Scientist: This site on an IS3 family transposase from uncultured Fusobacterium sp. mixes greasy and aromatic side chains with charged ones, mostly on helices. How does a 69-residue minibinder cover the former while accommodating the latter?

Target: MRRGSDIRKYLHLKFLAIKEIASSNNYSIKFLCEILKVNRKSYYKWLKRIPSKREKENEIIKEKILEIHNRVEGIYSSRRMTMNINRELDKKYSCKRIYRLKKEEVISSYIRFYNEKKLQKI

Starting binder: EDLEEEFEEAREEFKEDFGDEYEPIFDLMTSDEEQEEFVSIFKLVRKNGKSPEDVIFLYHIIILLNLLE

The two are predicted to dock like this:
């Protein structure tokens, strides 16, 4: 039903969420893997991987996406965000790549917000 | 079926613990798929001794992940 490359990208987002939730909360990795329906051995393998040059570049792009988002109070389309990123970083990244990285940043921001809210209650 | 009963039990527990604050979220869970996913998360979270607030957070993460494909 789903293409193999799409499944891997979806799995990457789940692993990222588990890592970020676990870093700021007392949830066990076992529990998070059960909730998100991912294999725990696969998560630890992903966690121990060495980030590629592409992954390191993706982090830089995500930082710029967040910077632009904070500077612009409206919602940018994927195309408009891509044009701004390429202009500011002097690059030619695809719209598909920027769209995926925006999705990752949304998840990270929500987890960060929840973690900050939970700490304020304590 | 058991799903509707389990969903209503979870909804009542949230109301007892948190009052009406979360009722709008439950009103939006109208499909069997949404209710089944929430109940599954609820059982797993409660089995592990986590709060109803944690259930809502984890449910939102799953919904966001599904929307992002």
């Amino acid at each position: 039903m789903r293409r193999g490359s799409d499944i891997r990208k979806y799995l990457h987002l789940k692993f990222l969420a588990i890592k970020e939730i676990a870093s700021s909360n007392n949830y066990s990795i076992k529990f998070l893997c059960e909730i998100l329906k991912v294999n725990r051995k696969s998560y630890y393998k992903w966690l121990k991987r060495i980030p590629s040059k592409r992954e390191k570049e993706n982090e830089i792009i995500k930082e710029k996406i967040l910077e632009i988002h904070n500077r612009v109070e409206g919602i940018y389309s994927s195309r408009r965000m891509t044009m701004n990123i390429n202009r500011e970083l002097d690059k030619k990244y695809s719209c598909k790549r920027i769209y995926r990285l925006k999705k990752e940043e949304v998840i990270s921001s929500y987890i960060r917000f929840y973690n900050e809210k939970k700490l304020q209650k304590i | 079926e058991d799903l509707e009963e389990e969903f209503e039990e979870a909804r009542e527990e949230f109301k007892e613990d948190f009052g009406d604050e979360y009722e709008p979220i439950f009103d939006l869970m109208t499909s069997d798929e949404e209710q089944e996913e929430f109940v599954s998360i609820f059982k797993l979270v409660r089995k592990n001794g986590k709060s109803p607030e944690d259930v809502i957070f984890l449910y939102h993460i799953i919904i966001l992940l599904n929307l992002l494909e």

Colleague: Every structure and binding outcome here is computed rather than measured. Each round is compared with the reference, the best design so far, and only improvements carry forward.

Scientist: Would F57I+N66G strengthen the binder's grip?

Colleague: No, the predicted grip weakens. Binder helix 4 loses a ring and gains a flexible glycine, but neither design has a reliable pose to explain the decline.

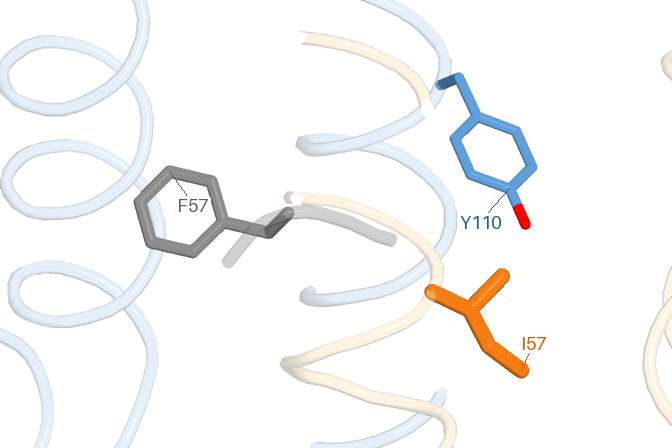
F57I near target Y110, with the old binder overlaid on the new pose, the old side chain gray, the new orange and target residues blue. In every panel, a dashed line is a polar contact in that particular model; the discussion ignores those that don't recur across predictions.

Scientist: Weaker or stronger with L44K+N66L?

Colleague: Weaker, by prediction. Binder helix 3 gains a charge and helix 4 loses an amide. Placement remains uncertain, as does the cause.

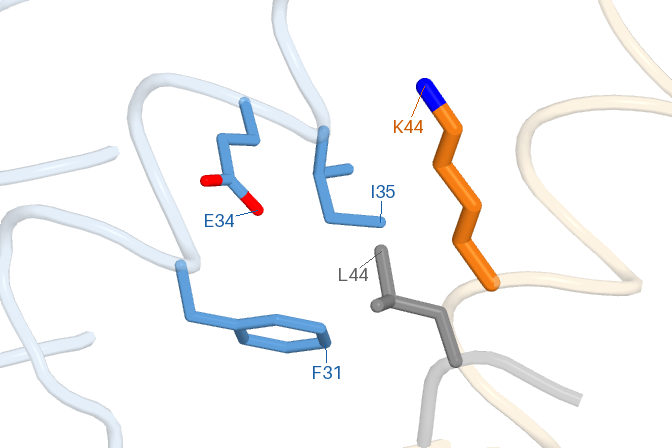
L44K beside target F31, E34 and I35.

Scientist: Does F57M+L58H lose affinity?

Colleague: Yes, predicted affinity drops. Helix 4 trades phenylalanine for flexible methionine and leucine for polar histidine, again without trustworthy contacts to interpret.

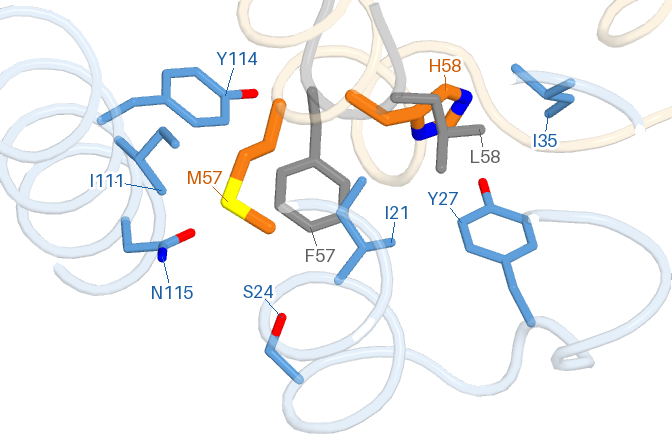
F57M+L58H near target I21, Y27, I35 and Y114, with the old binder overlaid on the new pose.

Scientist: With K50H+E69Q, should we expect improvement?

Colleague: Yes, a large improvement is expected, and this becomes the reference. A credible pose emerges, with both substitutions in binder loops: H50 rests against target Y27 and F31, and Q69 against target Y10. Largely neutral side chains may suit these rings better than charges, though neither substitution can be credited alone.

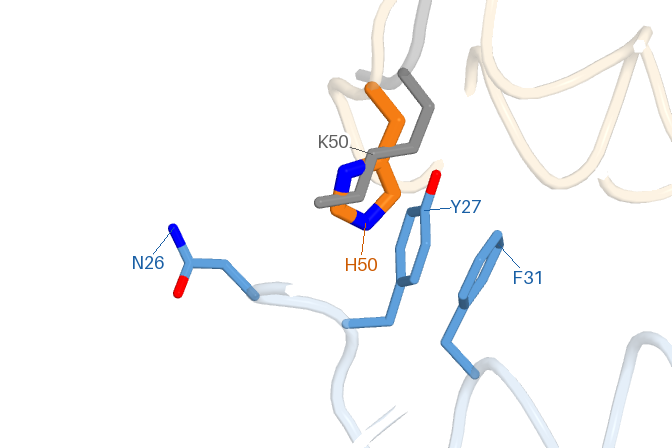
K50H beside target N26, Y27 and F31.

Scientist: Does binding rise after F57H+L68I?

Colleague: No, predicted binding falls. Binder F57 touches target I21, Y110, I111 and Y114, whereas histidine keeps only Y114. Further along helix 4, I68 retains the backbone hydrogen bond to target K103 but loses target V106. Reduced hydrophobic coverage may be the cost.

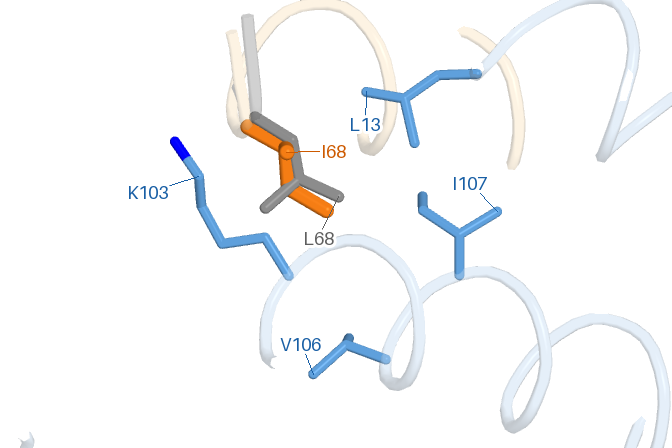
L68I among target L13, K103, V106 and I107.

Scientist: In your opinion, does L44H+F57Y bind more poorly than the reference?

Colleague: Yes, it is predicted to. Binder H44 keeps leucine's contacts with target E34 and I35, while Y57 exchanges target I21 and I111 for Y27. Added polarity may suit these partly greasy surroundings less well, but the two effects are inseparable.

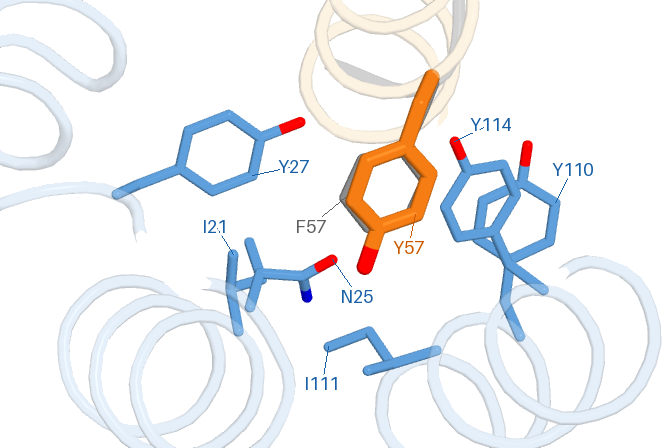
F57Y among target I21, Y27, Y110, I111 and Y114.

Scientist: Would I41Y+L44Y tighten the grip?

Colleague: No, the modelled grip weakens greatly, and no dependable pose remains. In the reference, both helix 3 residues lie against target I35, where two tyrosines may be too bulky.

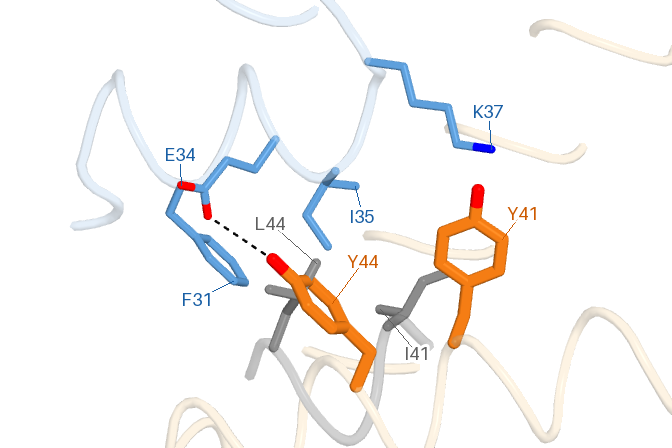
I41Y+L44Y beside target F31, E34, I35 and K37.

Scientist: Weaker or stronger with E37Y+F57Y?

Colleague: Neither, by prediction, so the reference stays. Binder position 37, in helix 3, loses its salt bridge to target K37, and Y57 holds only target Y114. These losses leave the even result unexplained, but tyrosine at 57 does not always bring a decline.

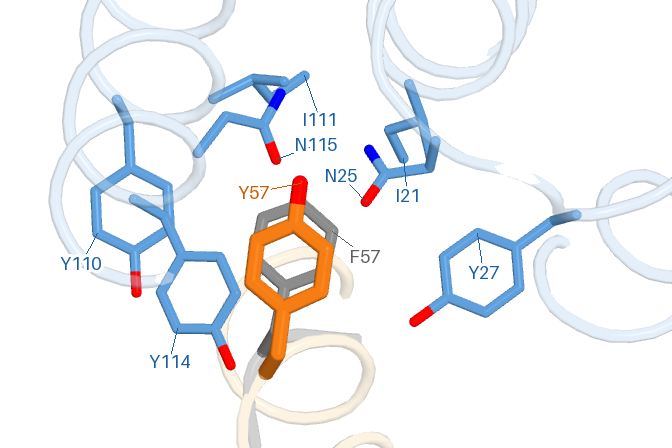
F57Y near target I21, Y110, I111 and Y114.

Scientist: Does V45T+H50F lose affinity?

Colleague: Yes, computed affinity is lower. Binder T45, in helix 3, still meets target F31, and F50 keeps target Y27 and F31. Elsewhere, binder L58 leaves target I35 and binder L65 leaves target Y10, suggesting a shifted fit without establishing a cause.

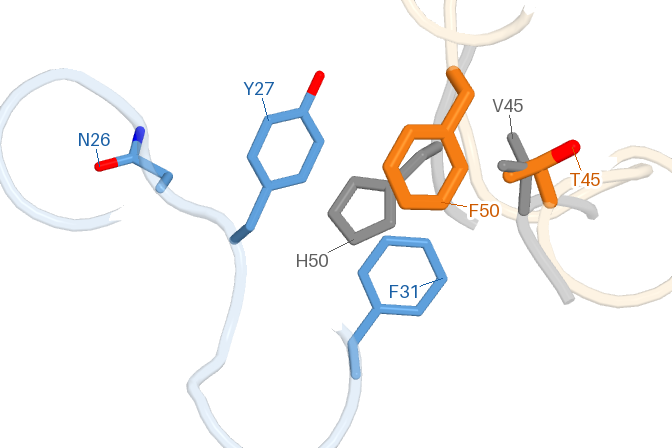
V45T+H50F beside target N26, Y27 and F31.

Scientist: If we introduce L44T+N66K, should the binder improve?

Colleague: No, expect no meaningful change. Binder T44 keeps target E34 and I35 and adds F31. Binder N66 hydrogen-bonds to target Y10, which lysine only grazes. That bond may be dispensable, or the effects may cancel.

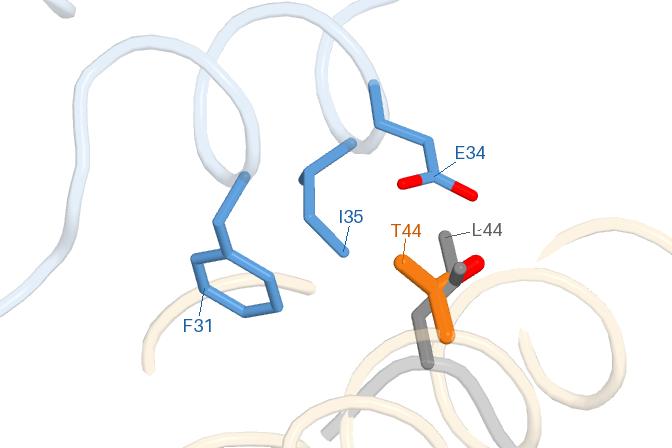
L44T beside target F31, E34 and I35.

Scientist: Tell me whether binding rises after L65F+L68F.

Colleague: No, it is predicted to fall. Both helix 4 rings keep the leucines' partners, and F65 adds target A17. However, binder I41 loses target I35, binder L64 loses target V106, and the salt bridge to target K37 goes. Extra bulk may disturb the fit elsewhere.

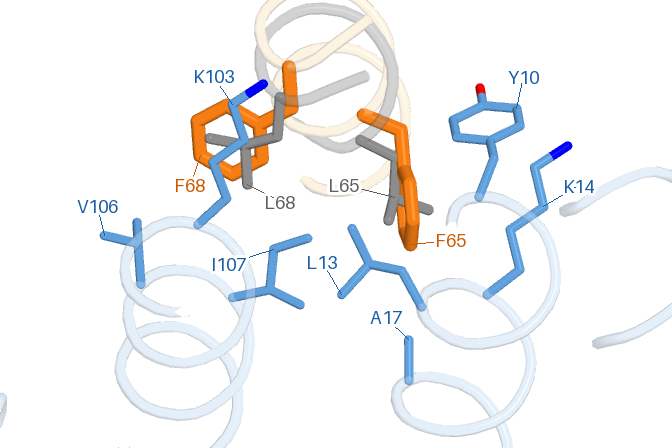
L65F+L68F among target Y10, L13, A17, V106 and I107.

Scientist: Would you judge V45T+L65V a poorer binder than the reference?

Colleague: No, predicted binding is comparable. Binder T45 stays against target F31, while the shorter V65 keeps target Y10 and K14 but gives up L13, L36 and I107. New contacts, including binder I61 with target I21, may compensate.

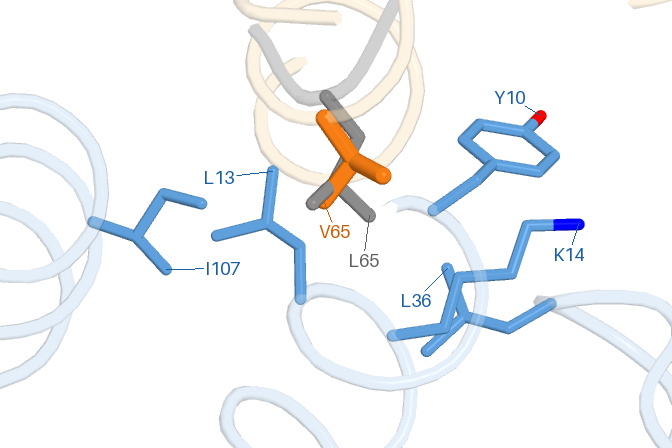
L65V among target Y10, L13, K14, L36 and I107.

Scientist: Would L44Y+Q69W strengthen binding?

Colleague: No, predicted binding weakens sharply. Binder W69 reaches target D6 and K9 as well as Y10. Y44 leaves target E34 and I35 for F31 and a hydrogen bond to the target's S28 backbone. Binder V45, N48 and H50 all lose F31, so the tyrosine may be displacing them.

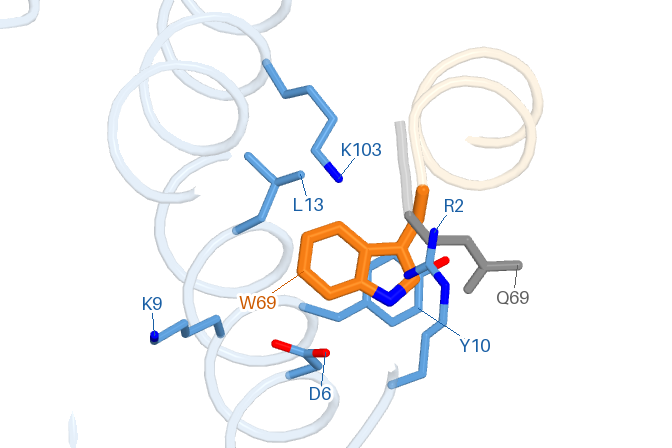
Q69W near target D6, K9 and Y10.

Scientist: Weaker or stronger with D54W+L65F?

Colleague: Far weaker, by prediction, with no convincing placement. Binder D54, in helix 4, hydrogen-bonds to target Y27 in the reference. Removing that acceptor while enlarging two interface residues plausibly spoils the fit.

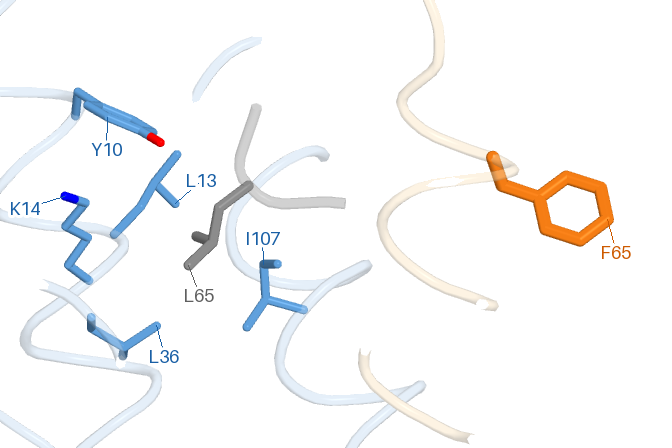
L65F near target Y10, L13, K14, L36 and I107, with the variant overlaid on the earlier design's pose.

Scientist: Does I25V+V45T lose affinity?

Colleague: No, it gains predicted affinity and becomes the reference. Binder position 25, in helix 2, makes no lasting target contact either way, and T45 touches target F31 as valine does. Binder L44, L58 and I61 gain target F31, Y27 and I21 respectively, although L58 loses target I35 and the salt bridge to target K37 disappears. Repacking may help, but those gains also accompany V45T+L65V without improvement, so the cause is unsettled.

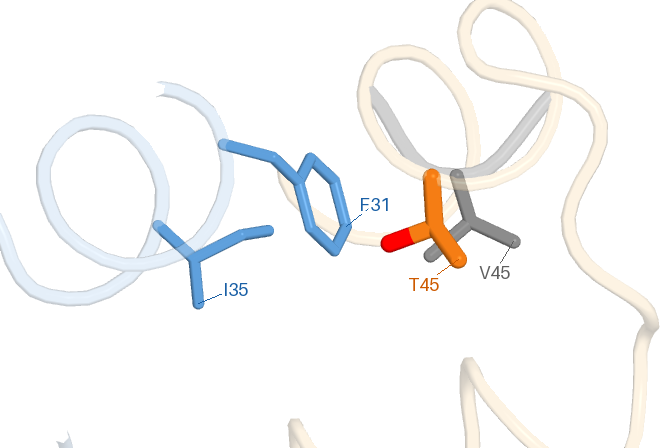
V45T beside target F31 and I35.

Scientist: Should we expect improvement from L44F+F57M?

Colleague: No, expect a steep decline, with no reliable pose. Binder L44 lies against target F31, E34 and I35, and binder F57 against target I21, Y110 and Y114. The pair may crowd the first patch while depriving the second of a ring.

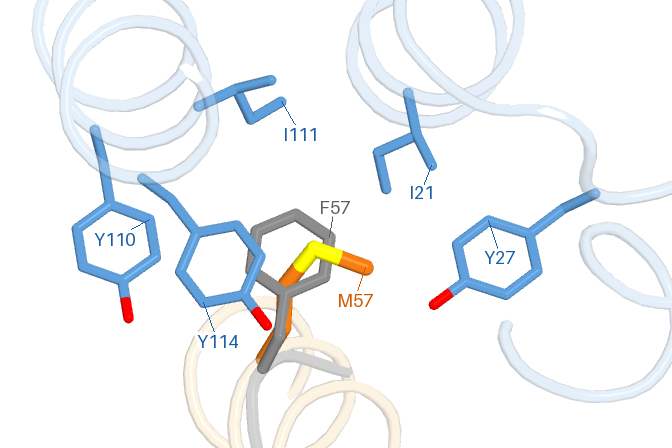
F57M among target I21, Y27, Y110, I111 and Y114.

Scientist: Which design is best overall?

Colleague: The one carrying I25V+V45T+K50H+E69Q. Its predicted binding is far better than the start's, with moderate confidence in the interface.

Final binder: EDLEEEFEEAREEFKEDFGDEYEPVFDLMTSDEEQEEFVSIFKLTRKNGHSPEDVIFLYHIIILLNLLQ

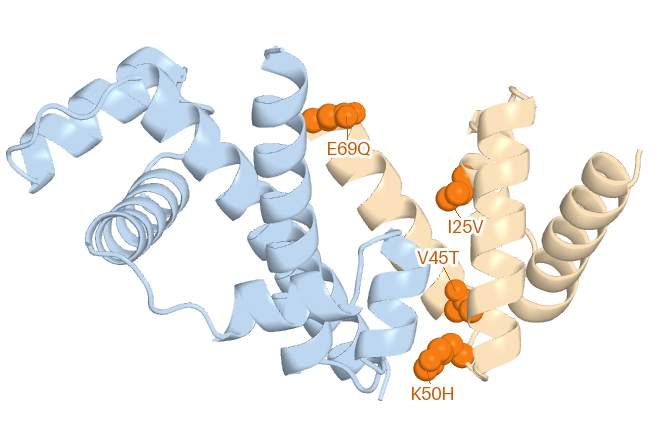
The final complex, with the target pale blue, the binder pale orange and side chains differing from the start as orange spheres.

Scientist: What does this target want from a binder?

Colleague: The predictions favor a hydrophobic face on binder helix 4. Phenylalanine at 57 and isoleucine at 61 cover target I21 and Y110, while aliphatic L58, I62, L64, L65 and L68 spread across a surface including target L13, F31, L36, V106 and I107. Polar partners flank this face: binder E53 pairs with target K121, and binder D54, H60 and N66 hydrogen-bond to target Y27, Y110 and Y10 respectively.

They also favor modest side chains at binder 41, 44 and 45, facing target F31 and I35, and the combination of histidine at 50 and glutamine at 69 against the target's rings.

They disfavor bulky aromatics at binder 44, phenylalanine at 65 and most replacements of F57, though each warning rests on paired substitutions. A larger side chain can add contacts of its own while the wider predicted fit deteriorates.